Nanobody variants against a Bacteroidota methylglutaconyl-CoA hydratase

Target hydratase, possibly a single domain: MNDIVLFEKSNRIGKITLNRPEKRNAMSPELVSGLLEILDRVENEEDVKVVILAAAGKAFCAGADLAYIQKMQEFTPEENLEDSKRLMSLFDRIYNFPKPIIAAVQGHALAGGCGLVTVCDFAFAVPEALFGYTEVRIGFIPALVSVFLQEQIGAAKTQELLLSGDLISAQRAADLGIITESVESDHLMEKVTEFAEKLVEKNSANSMRATKLLLRNIHREERDQKLLLAAKMNAESRSHQDCKDGIAAFLNKETPNW

Starting nanobody: QLQLVESGGGLVQAGGSLRLSCTASGRVLYMGWFRQGPGKEREFVARIFLDDNTIYYADSVKGRFTISRDNAKNTLYLQMNSLKSEDTAVYYCAAVGADEFQLFLEGESWGKGTRVTVSS

A model of the two together, with the target as the first chain:
Amino acid sequence: MNDIVLFEKSNRIGKITLNRPEKRNAMSPELVSGLLEILDRVENEEDVKVVILAAAGKAFCAGADLAYIQKMQEFTPEENLEDSKRLMSLFDRIYNFPKPIIAAVQGHALAGGCGLVTVCDFAFAVPEALFGYTEVRIGFIPALVSVFLQEQIGAAKTQELLLSGDLISAQRAADLGIITESVESDHLMEKVTEFAEKLVEKNSANSMRATKLLLRNIHREERDQKLLLAAKMNAESRSHQDCKDGIAAFLNKETPNW
Amino acid sequence: QLQLVESGGGLVQAGGSLRLSCTASGRVLYMGWFRQGPGKEREFVARIFLDDNTIYYADSVKGRFTISRDNAKNTLYLQMNSLKSEDTAVYYCAAVGADEFQLFLEGESWGKGTRVTVSS
């Protein structure tokens, strides 16, 4: 039994929970594959109309599993590209999922973990959650998320966040349009559940699906091309010495010298 | 590594006031206060995000506690008024260093705490 991604359903709401809290829900191959498998199952669940994406533990998601990426740095460019495309497929799958997905962000969402929040349709976060696209701090690049984020908040704010690698508050994320609302910690799941119930009760499932499909198709051709470019750049960036140095420093609990 | 030093705790009668302070050794993104009462889990009290001055208070302290800061001294204050016996706890300062590379592995940096006892 693999408990790394949990699924439960109730009252036409499917709840998917990232369950690798001891590693701050970092996206290992097992977590990515488990999440993709659950999404495939949930698409075919007739009695699931709305999806909640939640996470166990103190953090929502720390981004990519850097120990795994360090190991991949020893593999071929083709193997790294295939790995990068699997991550691309996860973000693309959530973004295009034919049912609404609501993120319940109980803790920090960083790098690719902030990317998971970015591609959901709605997101509610506790005030103590920090958000950031921190890849440049570790010698990496925020390749995949940049495509989605620039479409959402525009070029100036996207480059500000992605080039600085700065962390922002949940309220700042809400003001920028990255998340829907900041919600007090002891009311997060209540708020998310109430919002999901509203969608279940008030809206046509077919109309929500068709509306999301329409929105995702407005710039679909360009976005698909740029996602493939981003996947390639992500894979290539893994071989740069700065990325090797940054990941090694992180894993050894040291600070890199740039 | 970010260091946090709390002070200002003590014994006070119900209805009284105390001011806690916390000094950080480096640049911080946010600072805040948590507390842990006897036999209880650590709970949020108040925090401030230093880039936009957004302030949050726990419902249990709204209207009674006020957070403020002195940027020149890199110090956060918690003014606690109308204290109740339920406010008895060890109060911990927490911060996220703005330059901390290891943020997500380690989370917030924490002080050693300062004890507040409210007698009736």

The target site spans loops around Arg24, Ala62, His108, Leu130, Leu167 and Lys253, and helices bearing Arg137, Ile138 and Phe250. All complexes and binding outcomes here are computed, not measured. Numbering is sequential along each chain rather than by an antibody scheme, and all mutations are in the binder.

L50W, Q102G and L105P alter a starting design that has no reliable pose. The variant is predicted to bind far better and becomes the parent sequence. Pro105 rests against target His108, Leu110 and Leu130, the Gly102 backbone hydrogen-bonds to target Arg137, and Trp50 makes no lasting contact. Flexible glycine and rigid proline may together shape the loop to fit.

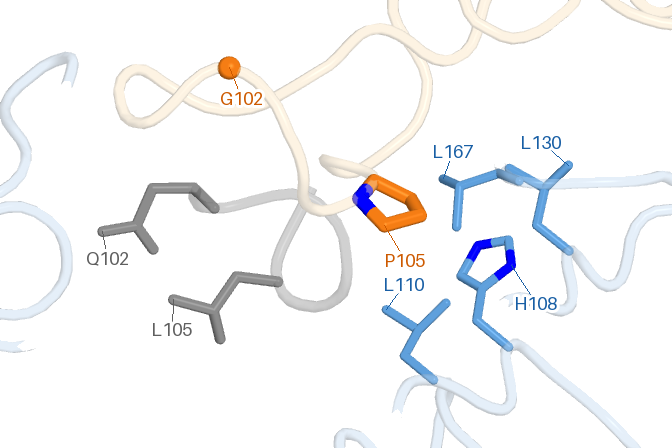
L105P and Q102G (old side chains gray, new orange) near target His108, Leu110 and Leu130 (blue), with the old binder overlaid on the new pose. Dashes in these pictures mark polar contacts in a single prediction; the text counts only contacts that most of the models share.

F49L and P105Y replace that proline and a phenylalanine touching target Glu128, Leu130 and Ser169. Predicted binding is far worse, and no dependable pose emerges. Tyrosine may be too bulky, or the loop may need proline's rigidity.

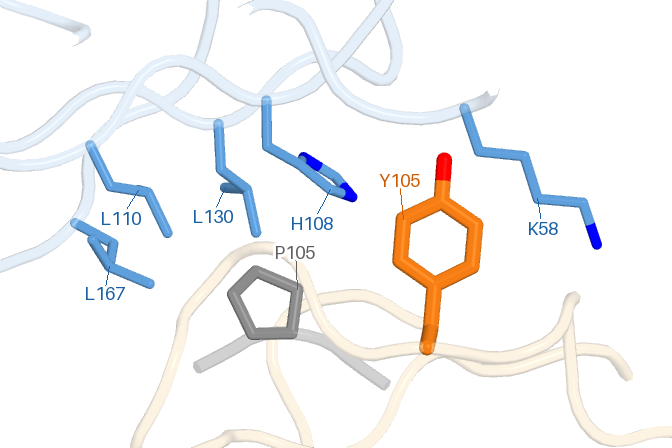
P105Y, overlaid on the parent pose, near target His108, Leu110 and Leu130.

T54S, V96L and E100L change Thr54, hydrogen-bonded to target Ser169, the unengaged Val96, and Glu100, whose backbone bonds to target Thr255. This variant is far inferior by the score. Ser54 and Leu100 only graze the target. Leu96 reaches target Leu130 while binder Tyr30 loses it, suggesting displacement.

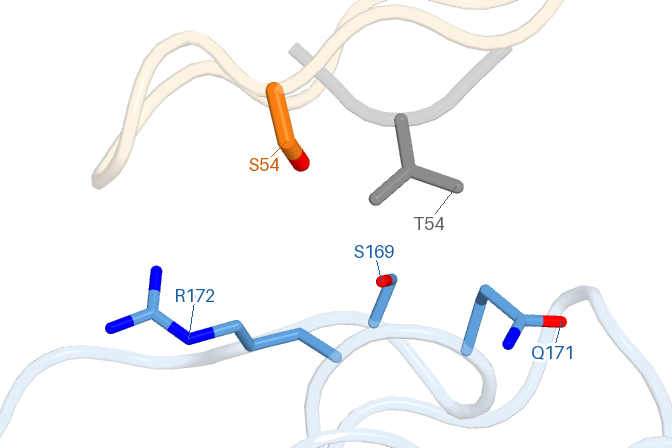
T54S beside target Ser169 and Gln171.

Y30T, D99E and P105S again replace Pro105, along with Tyr30, bonded to the target Glu128 backbone, and Asp99, which brushes target Phe250. The result is predicted to bind far worse. It has no reliable pose, perhaps because small polar residues cannot replace the rings against target Leu130.

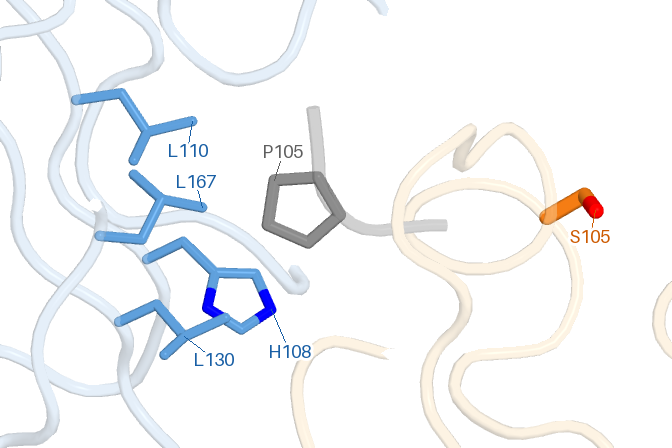
P105S, overlaid on the parent pose, near target Leu110 and Leu130.

R27Y and E100N remove an arginine close to the like-charged target Arg137 and the glutamate at target Thr255. By the score, the pair is inferior. Tyr27 finds no steady partner, and Asn100 bonds to the target Lys253 backbone. Losing an acid near that lysine may outweigh any relief of repulsion.

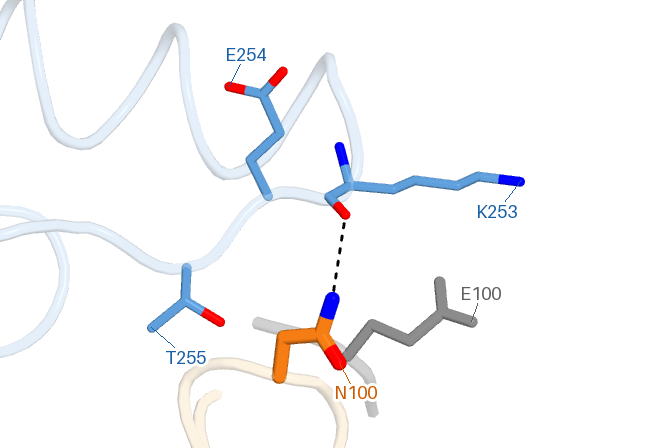
E100N near target Lys253 and Thr255.

D51N and F104R replace an aspartate near target Asp166 and a ring touching target Leu110, Ile138 and Phe250. The variant is superior by the score, and both mutations carry forward. Asn51 bonds to the target Leu167 backbone, probably easing repulsion between acids too. Arg104, although near target Arg24, bonds to the target Ala62 backbone and still touches Leu110 and Phe250.

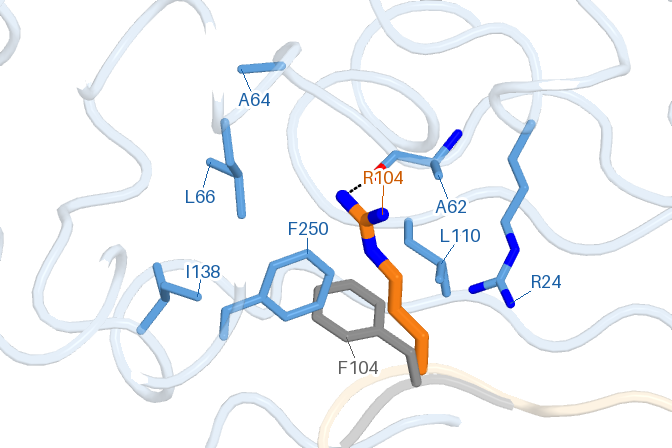
F104R among target Arg24, Ala62, Leu110 and Phe250.

L29D, R47H and F49L alter Leu29 and Phe49, both against target Leu130, and Arg47, which skims target Glu128. Binding is predicted to be far worse. The pose shifts, Asp29 forms a salt bridge with target Arg137, and binder Tyr30 leaves target Glu128. The new ion pair apparently cannot repay the disturbed packing.

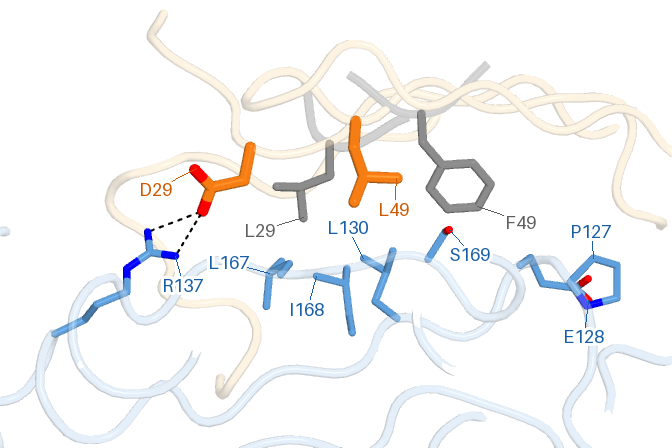
F49L and L29D near target Leu130, Arg137 and Leu167.

I55T and V96L change residues without steady target contacts. The variant proves far inferior by the score. Thr55 stays unengaged, Leu96 grazes target His108 and Leu130, and binder Tyr30 loses its hydrogen bond and its contact with that leucine. Both V96L variants disturb Tyr30, which suggests crowding.

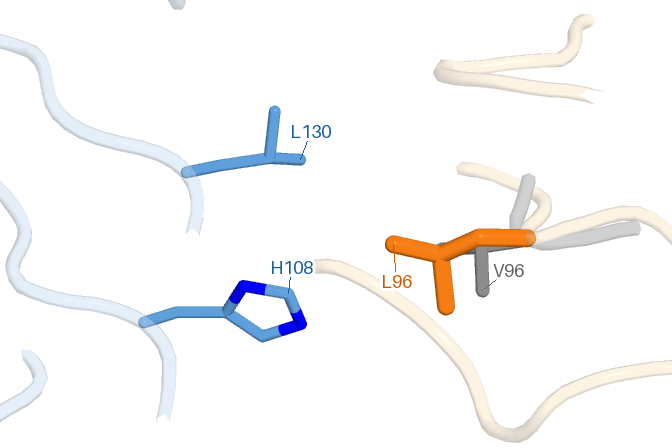
V96L beside target His108 and Leu130.

L103F, R104Q and P105L rewrite a stretch touching target Ala62, Leu110, Thr134 and Phe250. This combination is predicted to bind far worse. Phe103 moves to target Leu167, Gln104 disengages, and Leu105 keeps only target His108 and Leu110. Binder Gly102 loses its backbone bond, so the loop probably sits differently.

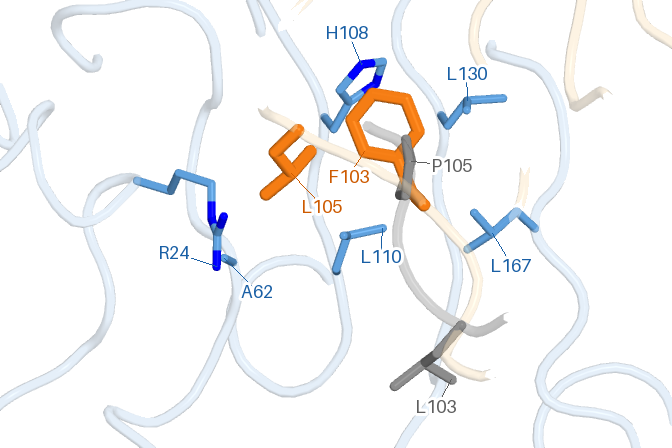
L103F and P105L near target Leu110 and Leu167, with the old binder overlaid on the new pose.

D52E and L103H affect Asp52, hydrogen-bonded to target Ser169, and Leu103, against target Thr134, Arg137 and Phe250. Predicted binding is worse. Glu52 keeps its bonds and His103 adds one to target Thr134, but binder Asn51 and Tyr56 lose bonds to the target backbone. The longer acid may nudge its neighbors.

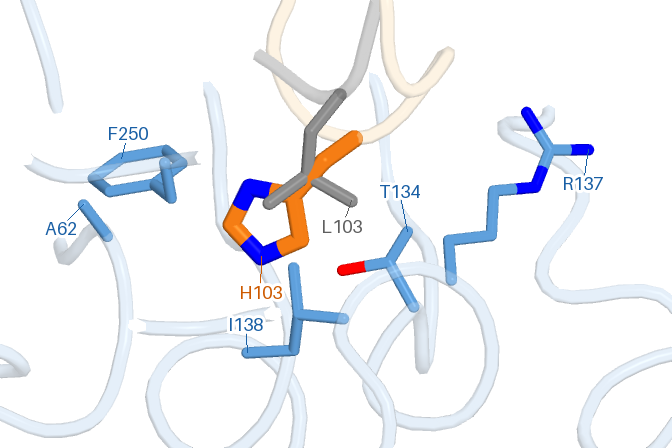
L103H among target Thr134, Ile138 and Phe250.

D99R and E100L remove acids lying by target Phe250 and Lys253, respectively. By the score, the variant is far inferior. Arg99 has no steady partner, Leu100 meets target Phe250, binder Phe101 loses that contact, and Gly102 loses its backbone bond. Leucine may compete with the neighboring ring.

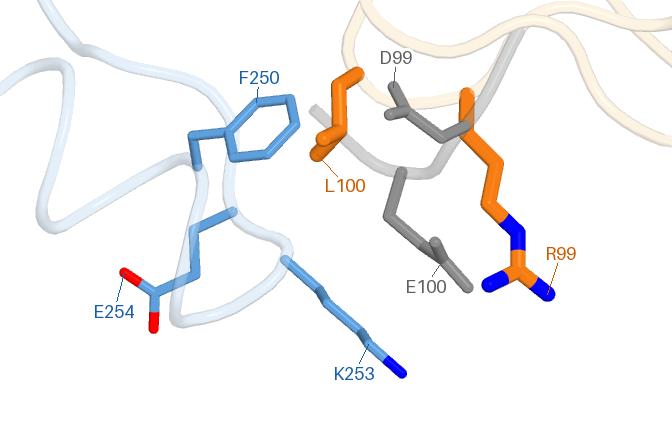
E100L and D99R near target Phe250 and Lys253.

L29I and R47Q change the leucine against target Leu130 and Leu167 and the arginine near target Glu128. The pair is predicted to bind far worse and lacks a dependable pose. No contacts explain this, though branching at 29 or charge at 47 could matter.

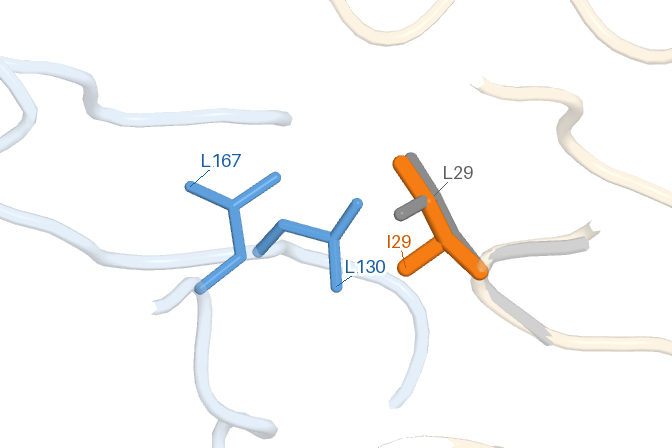
L29I beside target Leu130 and Leu167.

Y56N and G107D replace a tyrosine that touches target Pro127 and bonds to target Gln171 and Ser182, and an unengaged glycine. The variant is predicted to bind better and becomes the parent sequence. Asn56 retains little contact, but Asp107 forms salt bridges with target Arg24 and Lys58. Pairing with these basic residues probably outweighs the lost bonds.

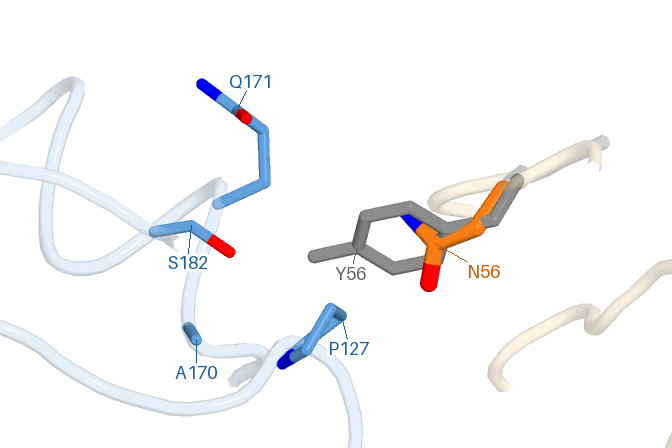
Y56N near target Pro127, Gln171 and Ser182.

L29S and N51I change the leucine and asparagine that both engage target Leu167. The result is far inferior by the score. Ser29 only brushes target Leu130, while Ile51 trades a hydrogen bond for packing against target Leu167 and Ile168. Binder Tyr30 and Gly102 also lose bonds, suggesting that the nonpolar and polar roles cannot be swapped.

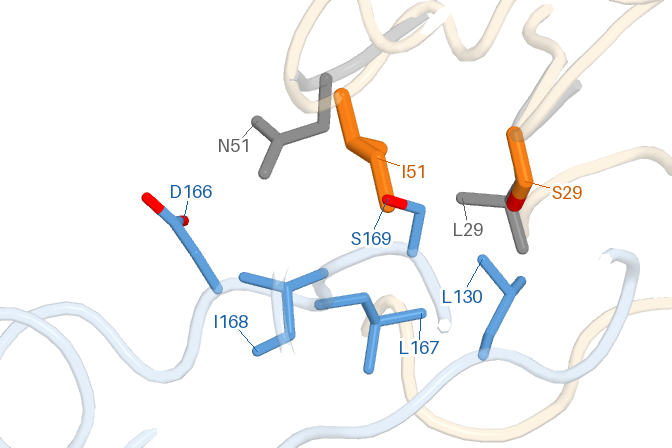
N51I and L29S near target Leu130, Leu167 and Ile168.

Y30H and F49Y modify the aromatic rings against target Leu130. Predicted binding is far worse. His30 keeps the bond to target Glu128 but not the packing there, and Tyr49 adds a bond to the target Pro127 backbone. These modest contact changes do not explain so large a drop.

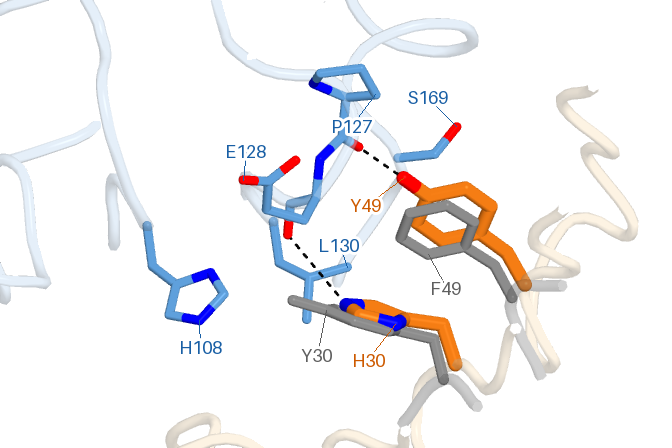
F49Y and Y30H near target Pro127, Glu128 and Leu130.

R104Y and D107E replace the arginine bonded to target Ala62 and the aspartate paired with target Arg24 and Lys58. The variant is about level by the score and is not kept. Tyr104 lies against target Leu110, Ile138 and Phe250, while Glu107 forms neither salt bridge. Aromatic packing may offset the lost polar contacts.

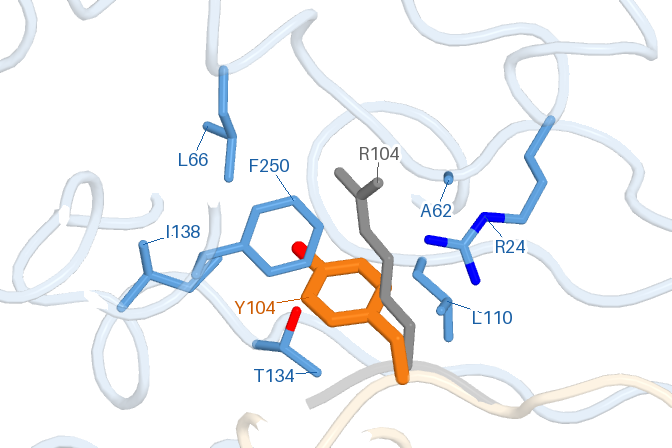
R104Y among target Leu110, Ile138 and Phe250.

N56Y and F101Q change an asparagine grazing target Pro127 and a ring touching target Arg137, Ile138, Ala249, Phe250 and Pro256. This variant is predicted to bind worse. Tyr56 regains its bond to target Gln171, and Gln101 adds hydrogen bonds but packs only against target Phe250 and Pro256. Reduced packing may be responsible, along with a lost salt bridge between binder Arg47 and target Glu128.

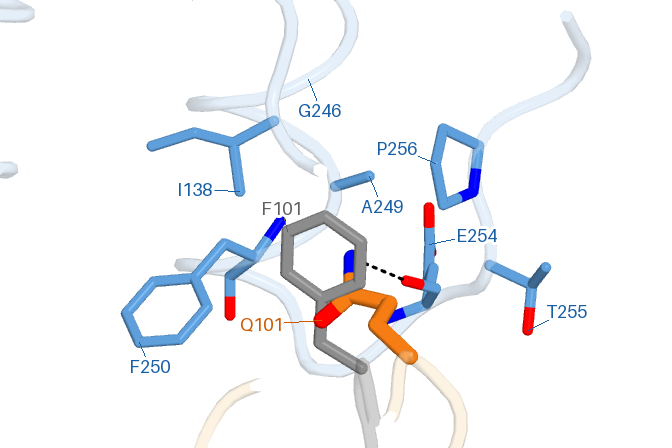
F101Q near target Ile138, Phe250 and Pro256.

The best design carries L50W, D51N, Y56N, Q102G, F104R, L105P and G107D. It has a confidently modeled interface and is predicted to bind far better than the start.

Best design: QLQLVESGGGLVQAGGSLRLSCTASGRVLYMGWFRQGPGKEREFVARIFWNDNTINYADSVKGRFTISRDNAKNTLYLQMNSLKSEDTAVYYCAAVGADEFGLRPEDESWGKGTRVTVSS

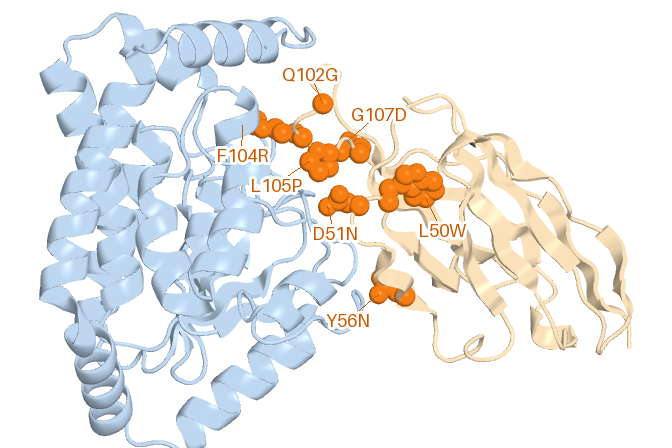
The whole complex, with the target pale blue, the binder pale orange and mutated side chains as orange spheres.

The predictions favor binders that cover two largely nonpolar patches. Binder Leu29, Tyr30, Phe49 and Pro105 gather around target Leu130, while Phe101, Leu103 and a large residue at 104 cover target Phe250. Glycine at 102 and proline at 105 appear to suit the loop joining these patches. At the edges, the models favor a neutral amide at 51 near target Asp166, hydrogen bonds from Asp52 and Thr54 to target Ser169, and complementary charges: Arg47 by target Glu128, Glu100 by target Lys253, and Asp107 by target Arg24 and Lys58, although Tyr104 with Glu107 does about as well.

The predictions disfavor variants that replace binder Leu29, Tyr30, Phe49 or Pro105, enlarge Val96, or make 101 or 103 polar, even when new hydrogen bonds form. Because every variant combines mutations, these preferences for individual positions remain inferences.